A binder at this site had to cope with a surface divided by charge. The target, an ECF-subfamily RNA polymerase sigma-70 factor from Streptomycetaceae, presented an acidic stretch of helix and loop on one side and an arginine-rich helix on the other, with aromatic side chains among the polar ones. Covering both meant burying polar groups while replacing the hydrogen bonds they would otherwise make with water. All structures and binding outcomes described here came from computation, and none was measured.

Target sequence: MAASAPPRWDRKMQQRLARGEEAALGELYDRYASLVHSLAHRVMDDEEAAAQITREVFGYIWENPDAYDPKQGSLRSWIAGLTQRQSVHRLRQSENRGAGSPEQVEDRVREASTAARADYIVTSMPEPLRQALDLAYRRRMDYREAAADLGVTEDEARRRLRLGLQLLSTAVQDSSPQGRSL

The starting binder was a nanobody (VHH) of 125 residues: DVQLVESGGGLVNPGGSLRLSCAASGRTSSTAPMGWFRQAPGKEREFVVAISGRGSTKDAVSLEGRFTISRDNAKNTVYLQINSLRPEDTAVYYCASGIHFPYGGEIRVEDADYWGQGTLVTVSS

Residues were numbered sequentially along each chain, without an antibody numbering scheme. The binder's CDR1 lay against target Asp66 and Asp69, CDR2 against Glu63 and Asn64, and CDR3 across Tyr60 and the helix bearing Arg85 and His89. Each variant was made from the baseline, the best design up to that point, which was initially this nanobody.

Predicted affinity for the target after Ser56→Thr and Asp111→Tyr was reduced. In CDR2, Thr56 formed a hydrogen bond to target Glu63, which the serine had only grazed. In CDR3, Tyr111 kept the aspartate's hydrogen bond to target His89 and also packed against it. However, binder Arg108 lost its packing on His89, and the backbone of binder Tyr103 lost its bond to target Gln86. These losses may have outweighed the local gains.

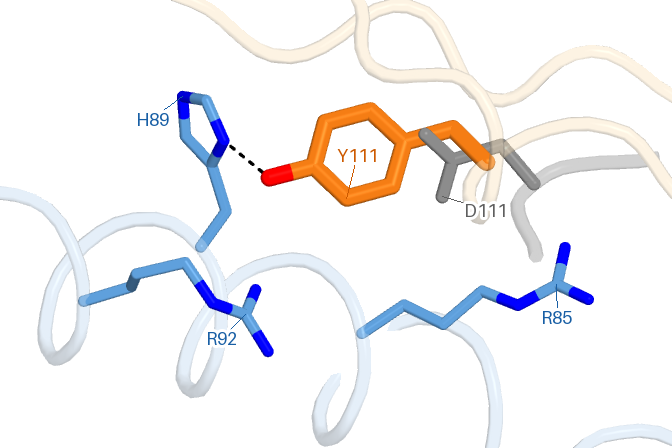
Asp111→Tyr beside target Arg85, His89 and Arg92, with the old side chain gray, the new one orange and target residues blue. The close-ups each come from a single predicted structure, whose polar contacts are dashed; the text goes by what most predictions agree on, which may be fewer bonds.

With Phe101→Ile and Arg108→Gly in CDR3, the binder was predicted to underperform the baseline. Phe101 had rested on target Tyr60, which isoleucine scarcely reached. Glycine removed a positive charge near target Arg92, but also the arginine's packing on His89. Binder His100, Tyr103 and Asp111 lost contacts too, suggesting that the larger side chains had helped seat the loop.

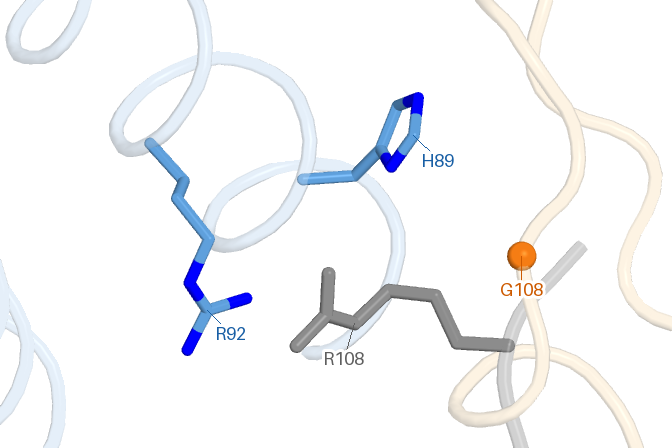
Arg108→Gly with target His89 and Arg92.

Relative to the baseline, Ser52→Gly and Ala112→Arg seemed to strongly disfavor complex formation in the model. The variant could not be placed reliably on the target. Ser52 in CDR2 had only brushed target Glu63 and Asn64, and Ala112 in CDR3 had no consistent partner, so the contacts offered little explanation. Glycine may have loosened CDR2, or the added positive charge may have suited the basic helix poorly.

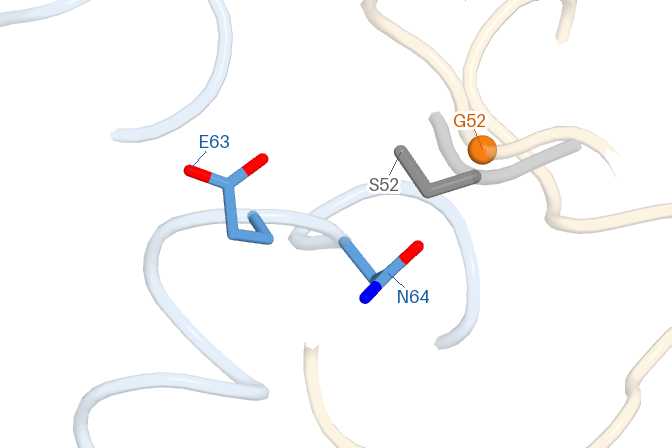
Ser52→Gly overlaid on the earlier pose, near target Glu63 and Asn64.

Computed affinity after Arg54→His and His100→Thr fell sharply, and no dependable binding geometry emerged. Arg54 in CDR2 had hydrogen-bonded to the backbone of target Leu17 and Trp62 while lying against Trp62 and Glu63. Histidine probably lacked the reach to do the same. His100 in CDR3 had packed on target Tyr60, Arg85 and Gln86, a span that threonine would struggle to cover.

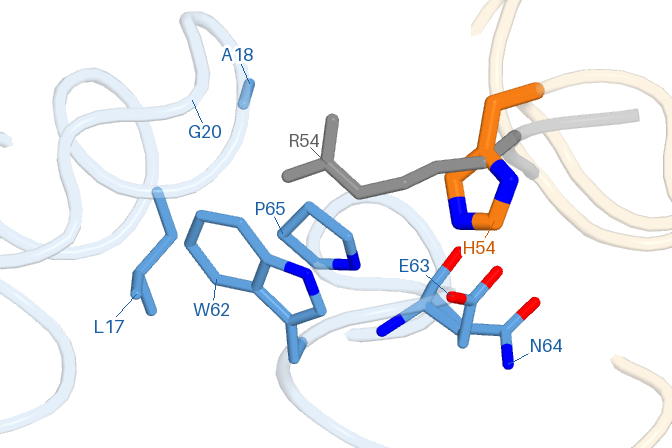
Arg54→His overlaid on the earlier pose, with target residues including Leu17, Trp62 and Glu63.

With Ile99→Trp and Glu110→Ile in CDR3, the binder was predicted to fall far below the baseline, and its position became uncertain. Ile99 had bonded to target Tyr60 through its backbone, an arrangement that a bulky indole could have displaced. Glu110 had lain at the fringe of target Arg85, Arg92 and Gln178, where its negative charge may have helped even without close contact.

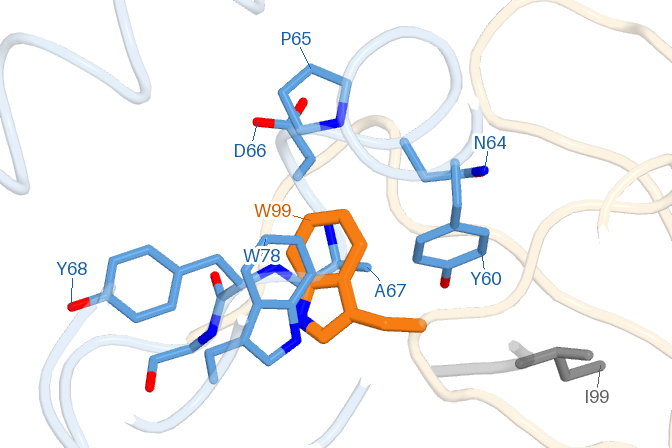
Ile99→Trp overlaid on the earlier pose, with target Tyr60, Trp78 and the stretch from Asn64 to Asp69.

His100→Asp and Gly105→Thr, both in CDR3, appeared in the model to weigh heavily against complex formation. No trustworthy pose was found. Aspartate might have complemented target Arg85, but it lacked the ring with which histidine had packed there and on Tyr60 and Gln86. Gly105 had only skimmed target Gln93, although a branched replacement could have restricted the loop's backbone.

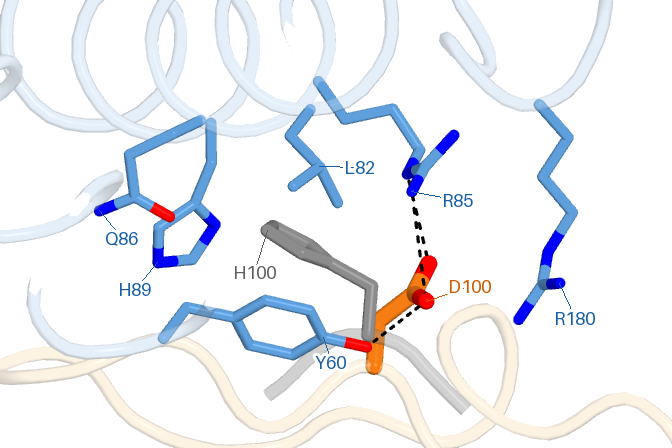
His100→Asp with target residues including Tyr60, Arg85, Gln86 and His89.

Modelled affinity after Pro102→Phe and Val109→Leu in CDR3 was lower. Proline had packed on target His89, whereas phenylalanine found no stable partner, and position 109 had none before or after. The binder shifted, with its Tyr103 settling on target Tyr60 and Gln86 while its Arg27 and Ser29 lost contacts with Lys71 and Asp66, respectively. Proline's rigidity may have helped maintain the original orientation.

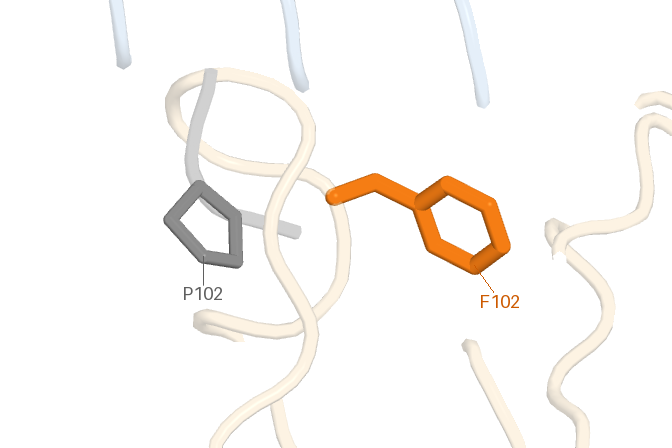
Pro102→Phe with the old binder overlaid on the new pose and no target residue near enough to draw.

With Thr31→Arg and Pro33→Gly in CDR1, the binder was expected to perform much worse than the baseline, and it had no well-defined pose. Thr31 had hydrogen-bonded to target Asp66, and Pro33 had packed on Asn64 and Ala67. Although arginine could pair with aspartate in principle, it may have been too long here, while glycine removed both a packing surface and a backbone constraint.

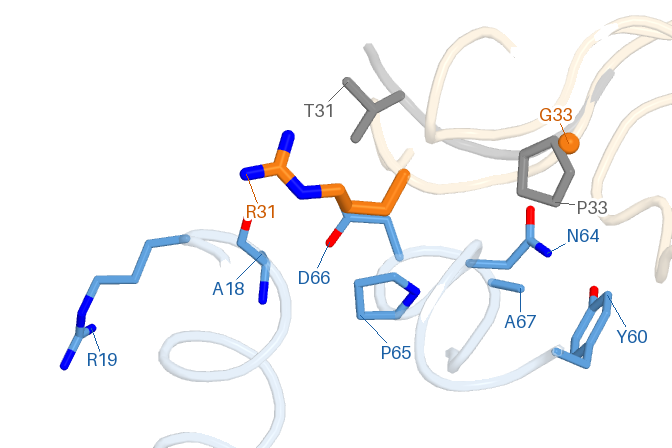
Thr31→Arg and Pro33→Gly overlaid on the earlier pose, with target residues including Asn64, Asp66 and Ala67.

Relative to the baseline, Val109→Leu and Ala112→Thr were computed to disfavor complex formation severely, leaving the binder's placement unresolved. Neither CDR3 position had made a persistent contact with the target, so the interface did not explain the result. An effect on the loop's own conformation was one possibility.

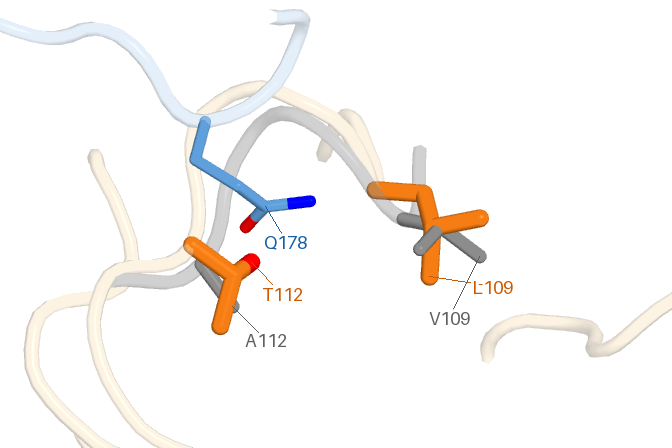
Val109→Leu and Ala112→Thr overlaid on the earlier pose, with target Gln178.

Predicted affinity after Val109→Ala and Tyr114→Ala in CDR3 was greatly reduced, again without a reliable pose. Tyr114 had hydrogen-bonded to target Asp69 and Gln72, which a methyl group could not do. That was the most visible loss, but Val109 might also have mattered, since every variant that altered it had fared worse.

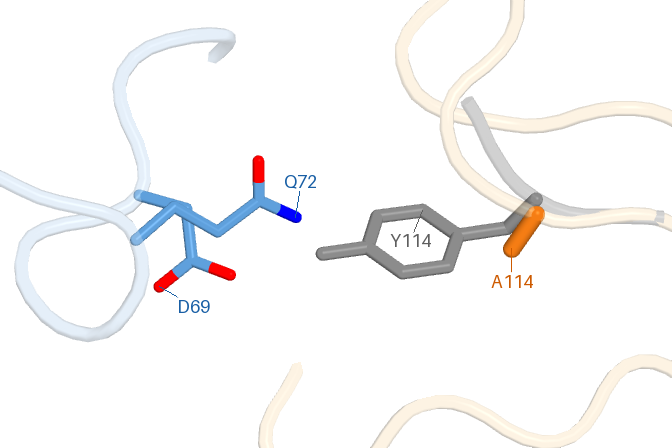
Tyr114→Ala overlaid on the earlier pose, with target Asp69 and Gln72.

With Ser29→Phe and Ser52→Glu, the binder was predicted to outperform the baseline by a wide margin. Glu52 in CDR2 packed on target Glu63 and hydrogen-bonded to Asn64, both of which serine had only brushed, and this apparently compensated for the neighboring like charges. Phe29 in CDR1 gave up serine's bond and packing with target Asp66. Meanwhile, binder Arg27 left the positively charged target Lys71, bonded to the backbone of Asp66 and Tyr68, and packed on Asp69. The gain could have arisen in either loop, and both mutations entered the new baseline.

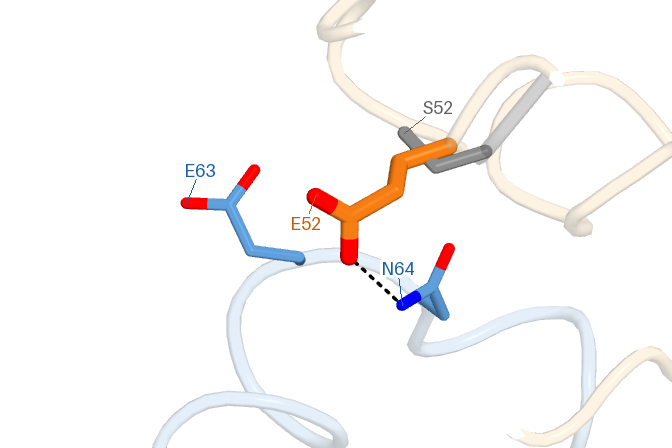
Ser52→Glu with target Glu63 and Asn64.

Against this baseline, Arg27→Lys and Tyr103→Ala seemed to leave modelled complex formation essentially unaffected. Lys27 in CDR1 retained the bond to the backbone of target Asp66 and the packing on Asp69, but lost the bond to Tyr68 and the salt bridge to Asp69. Ala103 in CDR3 still touched target Glu56, suggesting that the aromatic ring was dispensable there. New packing of binder Arg108 on target His89 and Arg92 may have offset the losses. Neither mutation was kept.

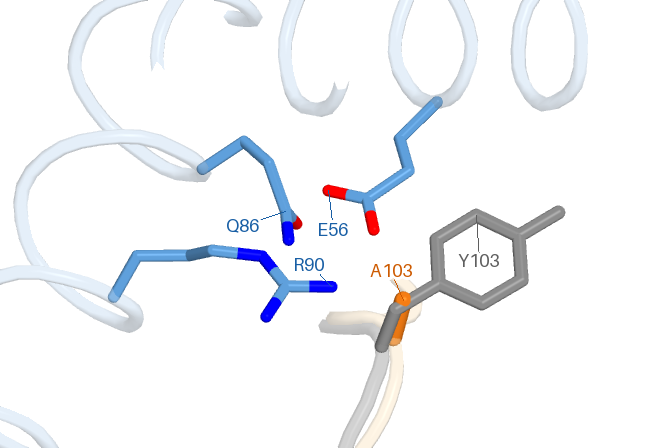
Tyr103→Ala with target Glu56, Gln86 and Arg90.

Computed affinity after Thr31→Val and Asp113→Glu declined. Valine, nearly the same shape as threonine, preserved CDR1's packing on target Ala18, Pro65 and Asp66 and its own backbone bonds, but had no hydroxyl for the side-chain bonds to Asp66. In CDR3, Glu113 lost the salt bridge to target Arg85 and merely grazed Gln72. Two chemically conservative mutations thus each removed specific polar interactions, and either could have caused the decline.

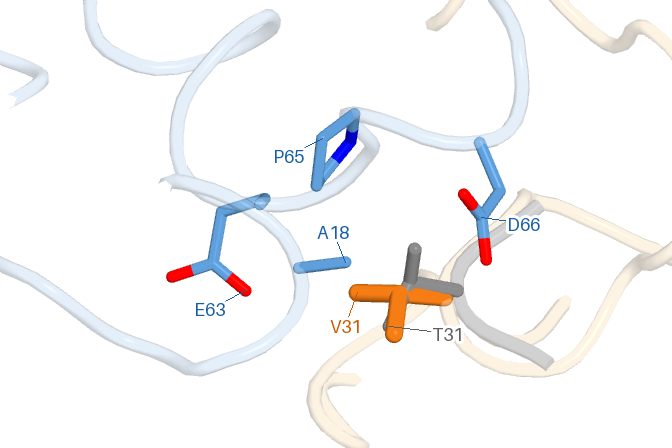
Thr31→Val with target Ala18, Glu63, Pro65 and Asp66.

With Gly98→Asn and Ile99→Val in CDR3, the binder was predicted to outperform the baseline. Glycine had made only glancing contact with target Tyr60 and Arg85, whereas Asn98 packed on Ala67 and hydrogen-bonded to its backbone. Val99 preserved the backbone bond to Tyr60. Binder Arg108 gained packing on target His89 and Arg92, and binder Ser30 now bonded to Asp66 through its backbone instead of its side chain. The new amide was a plausible contributor, though it was not tested alone. Both mutations were carried forward.

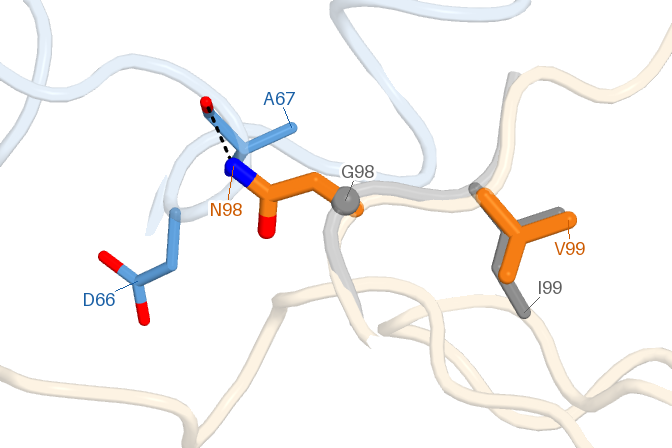
Gly98→Asn and Ile99→Val with target Asp66 and Ala67.

Relative to the updated baseline, Thr31→Phe and Asn98→Glu were predicted to disfavor complex formation strongly. Glu98 exchanged the contacts with target Ala67 for a hydrogen bond to Tyr60 and a salt bridge to Arg85. Phe31, however, lost threonine's entire network with Asp66. The binder shifted, and its Arg27 lost contacts with target Asp66, Tyr68 and Asp69. The new ion pair apparently could not make up for the loosening of CDR1.

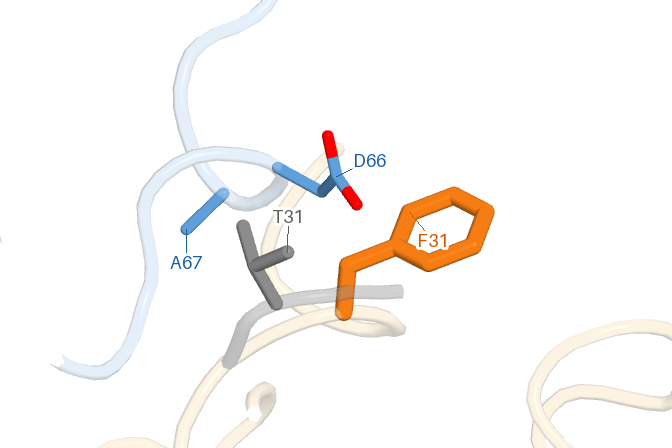
Thr31→Phe with target Asp66 and Ala67, the old binder overlaid on the new pose.

Predicted affinity after Thr31→Ile and Glu52→Ser dropped steeply. Ile31 hardly contacted target Asp66, and binder Thr28, Ser30 and Ala32 also lost their contacts with it. The restored Ser52 bonded to target Glu63 but gave up glutamate's packing and its bond to Asn64. Additional contacts from binder Ser56, His100 and Tyr103 seemed insufficient to offset these losses in CDR1 and CDR2.

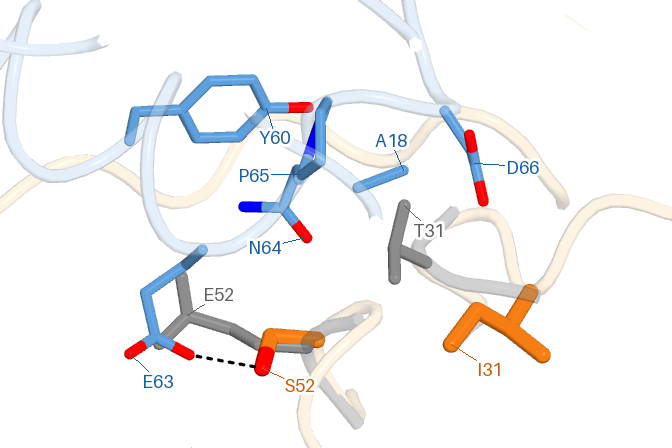
Thr31→Ile and Glu52→Ser with target residues including Glu63, Asn64, Pro65 and Asp66.

The best design overall therefore carried Ser29→Phe, Ser52→Glu, Gly98→Asn and Ile99→Val. It was predicted to bind far better than the starting nanobody, with a confidently modelled interface.

Final sequence: DVQLVESGGGLVNPGGSLRLSCAASGRTFSTAPMGWFRQAPGKEREFVVAIEGRGSTKDAVSLEGRFTISRDNAKNTVYLQINSLRPEDTAVYYCASNVHFPYGGEIRVEDADYWGQGTLVTVSS

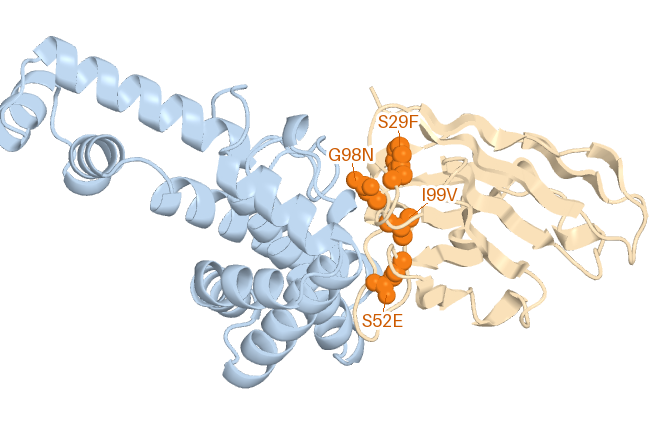
The final complex, with the target pale blue, the binder pale orange and side chains that differ from the start as orange spheres.

Because the mutations came in pairs, preferences at single positions remained inferences. On the acidic side, the predictions favored a small hydroxyl-bearing residue at binder position 31 against target Asp66, since every variant replacing that threonine fared worse. They also favored proline at 33, arginine or lysine at 27, a glutamate at 52 reaching target Asn64, an arginine at 54 reaching the backbone of Leu17 and Trp62, and an amide at 98 beside Ala67.

In CDR3, the predictions favored a modest aliphatic side chain at 99, rings at 100 and 101 near target Arg85 and Tyr60, and Pro102, Arg108 and Asp111 around target His89. Binder Asp113 supplied the salt bridge to target Arg85, and binder Tyr114 the hydrogen bond to Asp69, while position 103 appeared to tolerate a small residue. The changes to avoid were added bulk at 31 or 99, new glycines in the binding loops, and casual substitution at 109 or 112 merely because they lacked contacts. Across this site, the models favored well-fitted hydrogen bonds and packing over charge matching alone.